Nanobody variants against molybdenum cofactor biosynthesis protein B

The target was molybdenum cofactor biosynthesis protein B: MTQHFPSSTTESPSEQHREESPDSVPVAVLTLSDTRGPDDDRSGAMIREFLTWRGHSVVAYEILPDDPDTMRDLLTRWIANPAISAIITNGGTGISSRDSTHDVVAGLLDKTLDGFGELFRMISWQEIGAAAMLSRAIAGSVGATAIFALPGSSNAVRLAMEKLIGPELSHVVYELKKHRSYTHTD

Starting nanobody, numbered sequentially along the chain: EVQLVESGGGLVQPGGSLRLSCAASGFTFSSLIMYWVRQAPGKGLEWVATIFGYGDLPYYVDSVKGRFTISRDNAKKSLYLQMNSLRAEDTAVYYCARMDEEKNRRGYGLLDSLYRGQGTLVTVSS

A model of the two together, with the target as the first chain:
């Protein structure tokens, strides 16, 4: 697996394709934890560092308790906000019998990007073997908004951001936005 | 005032080693991504290495992997680049850099969004 880095000054086919996609995506980041605050949210900080490194904007950042109803409320507000083109969550493995982050996000999605979960488990297999079956990473879209839900560990965040979301976020958002929504109620 | 002051450049033979240093001041160093970039004579700016503020994750351009090591000391507000097995094509002015917040907000590309110091010249004689 190769890491994806900023390109040299020489233009390549992937640079030409990227020039047709937005270079900077406005992203909202959500950490779900009952115990962490801004000073010790390593996974949330890593997501924001990867986004900045790729030239994206972090336009919102929140830490919420691991509570499905509170999570659903915030996600619904962010989905409705046209200034946010993508949402990345991490965490949400609660001790409650209520819905997990995966289940909440799956319930909100119009379309699931099945390849995200498949590729995430494939690359996780190389590091943790069969335990990758327990990974519940999911991605998809609601209208013109992309959503990625990640496990809470720093290793899972590094893997998803480095290998999947970082390289493809601009293209995913471009595909969603070129089909403008006409189902507007406000 | 934001300042980045590079040092440690010089003339070295192919196969030799140099260690570059960068002293940072005027901002909160410990939480920011730091970069080394270089510019060979008559060429554009080239990204060399990145190190994250959280987790100290390093990344390198392919041409220097295995030869260069980026590191940081947050207590000394210092960034380093250990360069081993130097080659003639490594000849360049090397710059320590951080993100320029104004340019980042305007949506410039990564290399165009960097605030860099004055640089330190590395010459590898053939």
């Amino acid at each position: 697996m190769t890491q994806h880095f900023p390109s040299s000054t020489t233009e390549s086919p992937s640079e030409q394709h990227r020039e047709e996609s937005p270079d900077s995506v406005p992203v909202a980041v959500l950490t779900l934890s009952d115990t962490r605050g801004p000073d010790d949210d390593r996974s949330g900080a890593m997501i924001r560092e990867f986004l900045t490194w790729r030239g994206h904007s972090v336009v919102a950042y929140e830490i919420l308790p691991d509570d499905p109803d509170t999570m659903r409320d915030l996600l619904t507000r962010w989905i409705a906000n046209p200034a946010i083109s993508a949402i990345i969550t991490n965490g949400g493995t609660g001790i409650s019998s209520r819905d997990s982050t995966h289940d909440v996000v799956a319930g909100l999605l119009d379309k699931t990007l099945d390849g995200f979960g498949e590729l995430f488990r494939m690359i996780s297999w190389q590091e943790i073997g069969a335990a990758a079956m327990l990974s519940r990473a999911i991605a998809g879209s609601v209208g013109a908004t992309a959503i990625f839900a990640l496990p809470g560990s720093s290793n899972a965040v590094r893997l998803a951001m480095e290998k999947l979301i970082g390289p493809e976020l601009s293209h995913v958002v471009y595909e969603l936005k070129k089909h403008r929504s006409y189902t507007h109620t406000d | 005032e934001v300042q980045l002051v590079e040092s440690g450049g010089g003339l070295v033979q192919p196969g030799g080693s140099l260690r570059l240093s960068c002293a940072a001041s005027g901002f909160t160093f410990s939480s920011l991504i730091m970069y080394w970039v270089r510019q060979a004579p008559g060429k554009g700016l080239e990204w060399v290495a990145t190190i994250f503020g959280y987790g100290d994750l390093p990344y390198y351009v392919d041409s220097v992997k295995g030869r260069f090591t980026i590191s940081r000391d947050n207590a000394k507000k210092s960034l380093y680049l250990q360069m081993n097995s130097l080659r003639a094509e490594d000849t360049a002015v090397y710059y320590c850099a951080r993100m320029d917040e104004e340019k980042n907000r305007r949506g410039y590309g990564l290399l165009d969004s960097l605030y860099r110091g004055q640089g330190t010249l590395v010459t590898v004689s053939s």

All structures and binding outcomes below were computed, and none came from an experiment.

The first design, G53S in the nanobody's CDR2, was predicted to strengthen binding greatly. Glycine had held target E49 through a backbone hydrogen bond, and serine added one from its hydroxyl. As the nanobody repositioned, its Y54 moved from target E49 to R42, its D56 formed a salt bridge with R42, and its Y59 gained a hydrogen bond to target E162. The hydroxyl and this rearrangement probably both contributed. This design became the parent sequence.

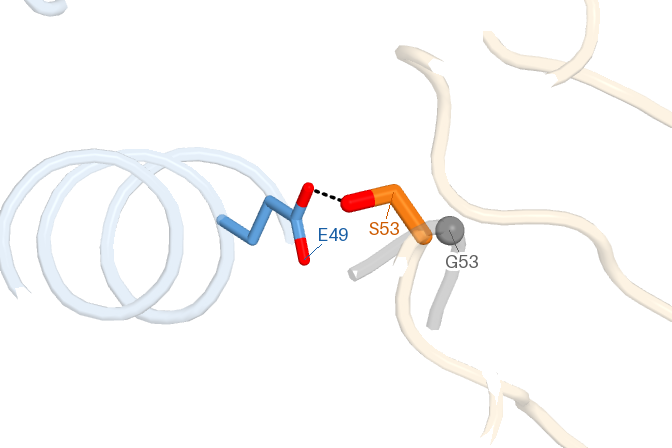
G53S beside target E49, with the old side chain in gray, the new one in orange and the target in blue. Throughout, dashed lines are the polar contacts of just the one model drawn; the text goes by what most predictions agree on, which may be fewer bonds.

L111T in CDR3 left predicted binding about the same and was not kept. Neither leucine nor the smaller, polar threonine touched the target consistently.

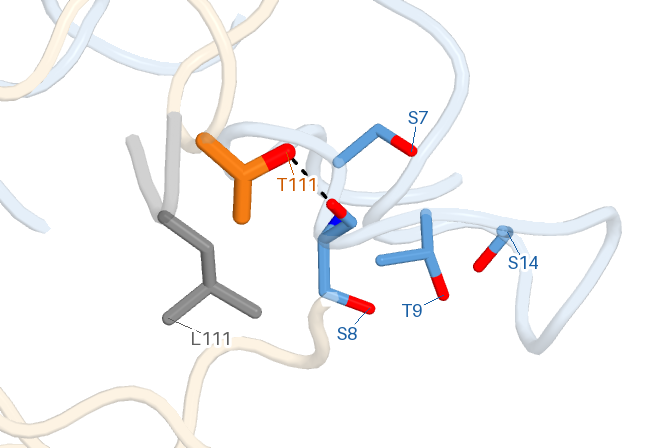
L111T with target S7, S8, T9 and S14.

F52M in CDR2 was expected to hurt. The phenylalanine had rested against target M46, E49, F50 and W53, and methionine lost M46. A rigid ring probably fitted this largely hydrophobic helical surface better than a flexible chain. F52 stayed.

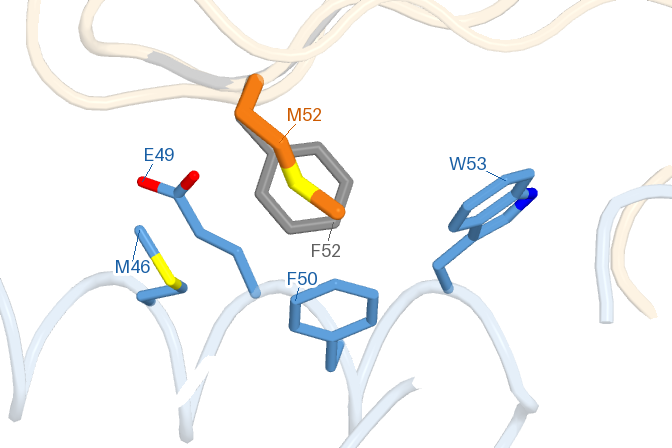
F52M with target M46, E49, F50 and W53.

D112H in CDR3 was computed to be neutral. The edit removed a negative charge, but neither residue engaged the target in a lasting way, and the parent sequence was retained.

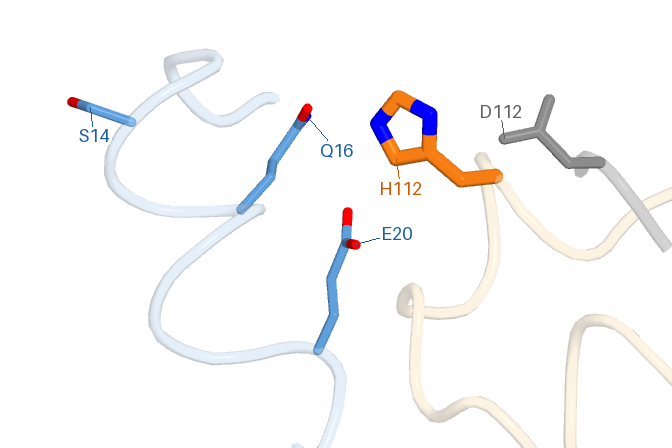
D112H with target S14, Q16 and E20.

Pairing L57I in CDR2 with M99V in CDR3 was predicted to weaken binding. Isoleucine kept leucine's contacts with target M46, F50 and R158, while the shorter valine only grazed target T52, against which methionine had packed. This design alone could not separate the two effects, and it was dropped.

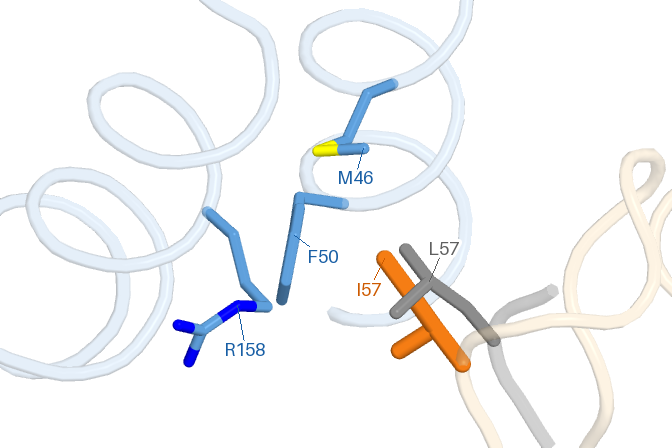
L57I with target M46, F50 and R158.

Y54D in CDR2 was computed to be strongly unfavorable. Tyrosine had lain against target R42, but with aspartate the nanobody could not be placed reliably. Although R42 is positive, it follows the target's acidic D39, D40 and D41, so repulsion may have compounded the loss of the ring. The edit was discarded.

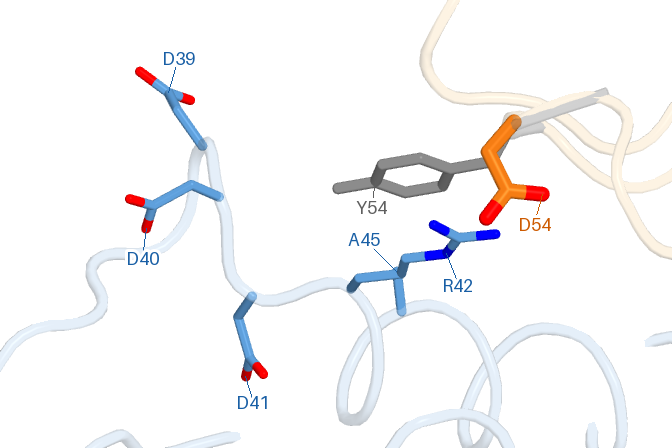
Y54D overlaid on the parent's pose, with target D39, D40, D41, R42 and A45.

Y54W made little difference to predicted binding. Tryptophan preserved the packing against target R42 and also reached A45, suggesting that another aromatic ring could serve here. Elsewhere, nanobody W47 picked up target Q3, while nanobody M99 lost target T52. Tyrosine was retained.

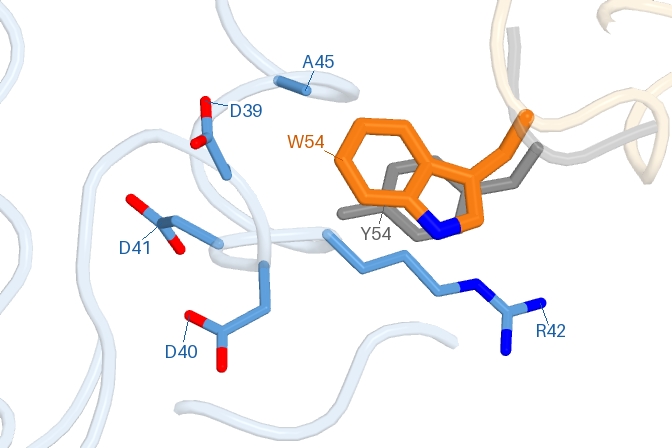
Y54W with target D39, D40, D41, R42 and A45.

P58T in CDR2 together with M99V was expected to help. Neither proline nor threonine at 58 made a persistent target contact. Valine packed against target T52 as methionine had, and nanobody N104 came to rest against target S57. Replacing proline may have let the backbone adjust, but neither edit could be credited alone. Both entered the parent sequence.

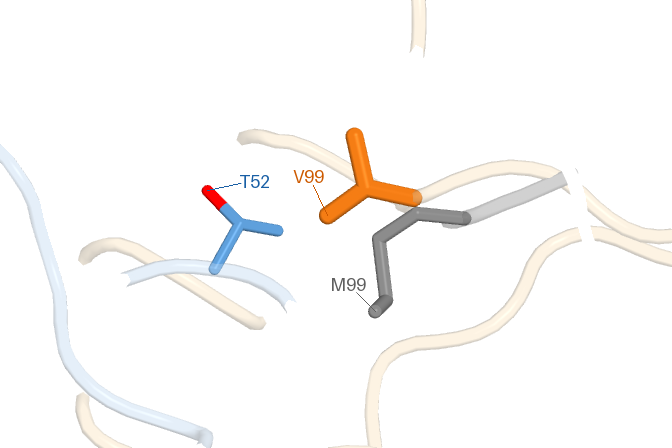
M99V beside target T52.

The CDR3 edits R105S and D112H were jointly predicted to weaken binding. Arginine and serine at 105 each only brushed target S57, and position 112 still had no stable partner, but nanobody N104 lost its packing with S57. Since D112H had been neutral on an earlier parent, R105S was the likelier cause, perhaps by moving the loop. Neither was kept.

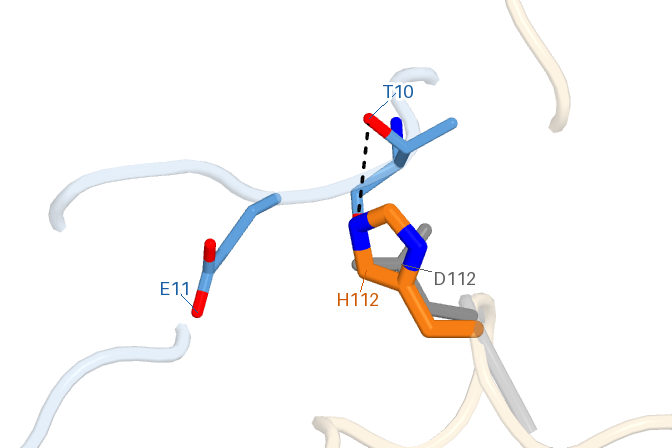
D112H with target T10 and E11, the parent nanobody overlaid on the new pose.

Combining Y54D with G109Q in CDR3 was expected to hurt badly. Glutamine gained packing and a hydrogen bond with target D23, where glycine had no regular contact. However, position 54 lost target R42, and nanobody Y35 lost target W53. The earlier result for Y54D pointed to the aspartate, and the design was set aside.

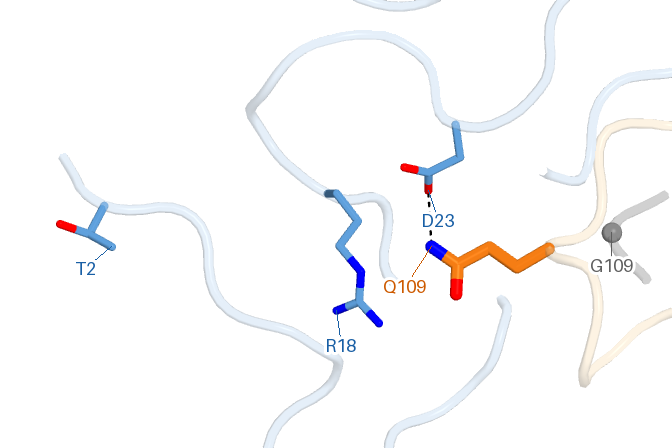
G109Q with target T2, R18 and D23.

S53R was computed to be about as favorable as the parent sequence. Arginine kept the backbone hydrogen bond to target E49 and replaced the hydroxyl's bond with a salt bridge and packing. It also approached the positive target R48, which may have offset any gain. Serine stayed.

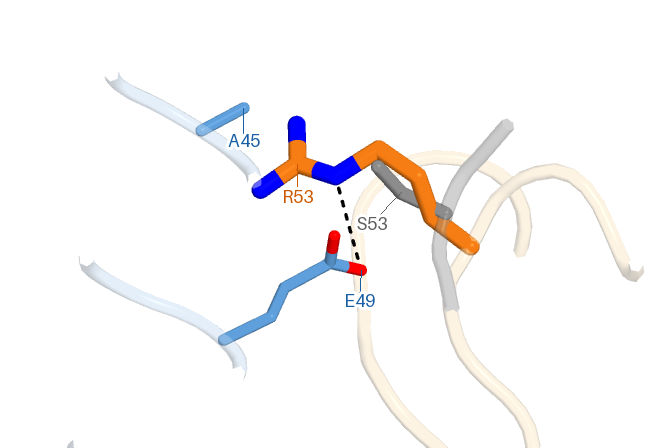
S53R with target A45 and E49.

A design carrying F52V and Y54E was predicted to weaken binding sharply. It gave no dependable model of the complex, so new contacts could not be read. The edits removed the rings that had met the target's F50 and W53 patch and its R42, and again put a carboxylate near the acidic loop. Either could have contributed, and both were dropped.

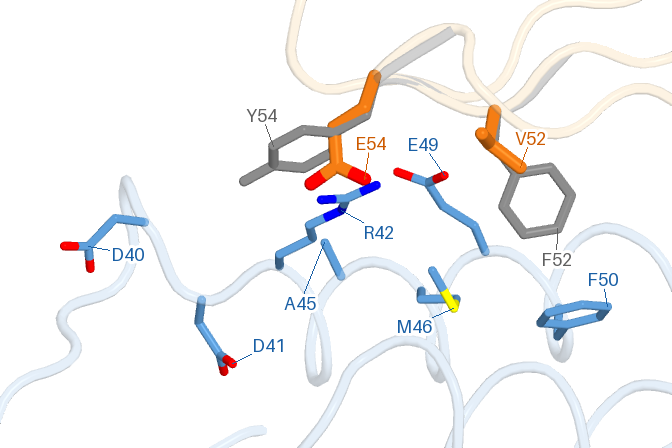
F52V and Y54E overlaid on the parent's pose, with target D40, D41, R42, A45, M46, E49 and F50.

I33Y in CDR1 was expected neither to help nor to hurt. Isoleucine had touched target E49 and W53. Tyrosine kept these, reached T52, and added hydrogen bonds with E49 and the T52 backbone. In exchange, nanobody Y35 and V99 lost their packing with target W53 and T52, and nanobody Y59 lost its hydrogen bond to target E162. Gains and losses apparently cancelled, and the edit was not kept.

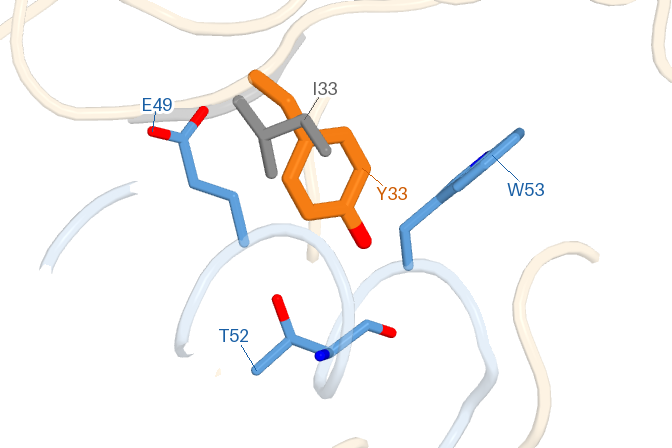
I33Y with target E49, T52 and W53.

Y35S in CDR1 was computed to be unfavorable. The tyrosine ring had leaned against target W53, while serine, probably too short to reach, held no contact. Y35 remained.

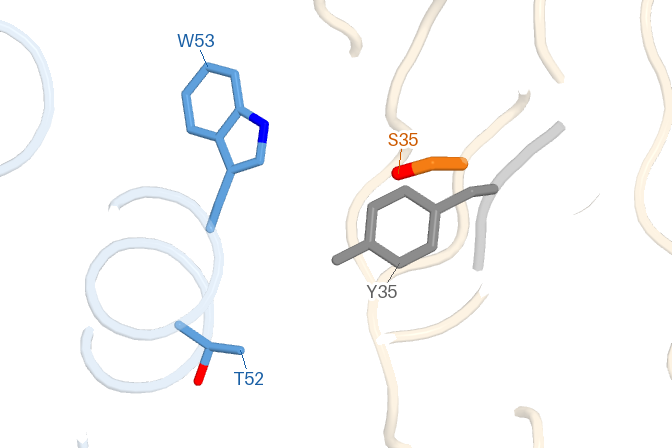
Y35S with target T52 and W53.

On its own, L57I was predicted to weaken binding. Isoleucine still met target M46, F50 and R158, but nanobody Y59 lost target F50 and nanobody N104 lost target S57. Branching nearer the backbone may have disturbed the fit, which could also explain the earlier result with L57I and M99V. Leucine was kept.

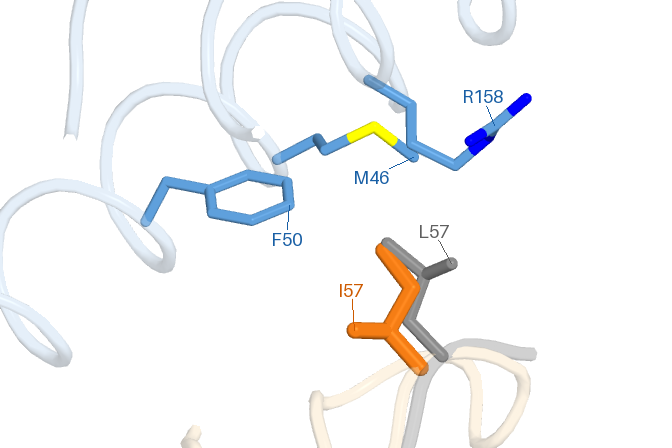
L57I as a single edit, with target M46, F50 and R158.

I33A was predicted to strengthen binding. Alanine gave up isoleucine's contact with target W53 but still touched E49. In CDR3, N104 traded its packing against target S57 for hydrogen bonds with S57 and the backbone of target V58, and the backbone of nanobody R105 also bonded to S57. The smaller side chain may have given CDR3 room to settle. The edit was carried forward.

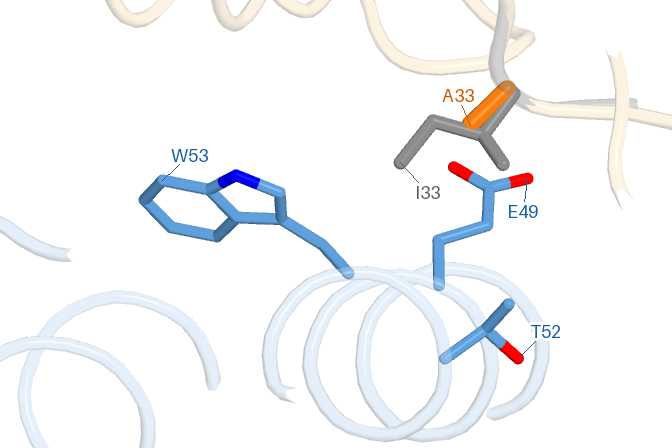
I33A with target E49, T52 and W53.

The best design overall carried I33A, G53S, P58T and M99V, had a confidently modelled interface, and was predicted to bind far more strongly than the start: EVQLVESGGGLVQPGGSLRLSCAASGFTFSSLAMYWVRQAPGKGLEWVATIFSYGDLTYYVDSVKGRFTISRDNAKKSLYLQMNSLRAEDTAVYYCARVDEEKNRRGYGLLDSLYRGQGTLVTVSS

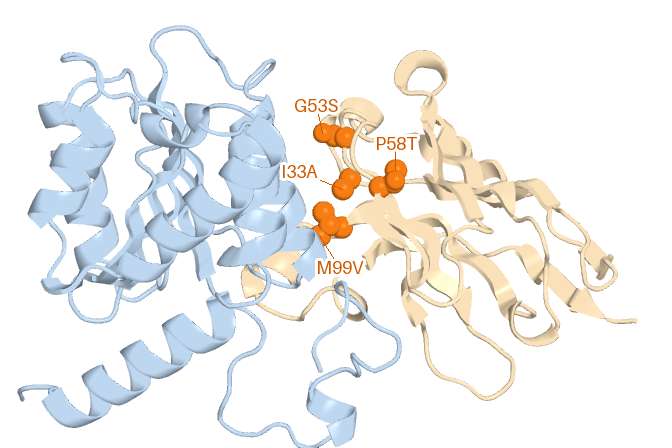
The final complex, with the target in pale blue, the nanobody in pale orange and side chains that differ from the start as orange spheres.

The predictions favored a binder that covered the target's helical patch of M46, F50 and W53 with aromatic and hydrophobic side chains. CDR2 did most of this through F52, L57 and Y59, while nanobody Y35, W47, T50 and L110 gathered around target W53. Shape mattered, since phenylalanine was preferred to methionine at 52, leucine to isoleucine at 57, and tyrosine to serine at 35.

Around that core, the models favored a side chain at binder position 53 able to donate a hydrogen bond to target E49, an aromatic ring at 54 against target R42, and a small residue at 33. The best design also paired nanobody D56 with target R42 and nanobody Y59 with target E162, and its CDR3 formed hydrogen bonds along the target loop from H56 to V58. Threonine at 58 and valine at 99 were supported only as a pair.

The predictions argued most strongly against an acidic residue at binder position 54, near the target's run of aspartates, and also against removing rings from the core. Added contacts brought no computed benefit when established ones around target W53 and E162 were lost in exchange.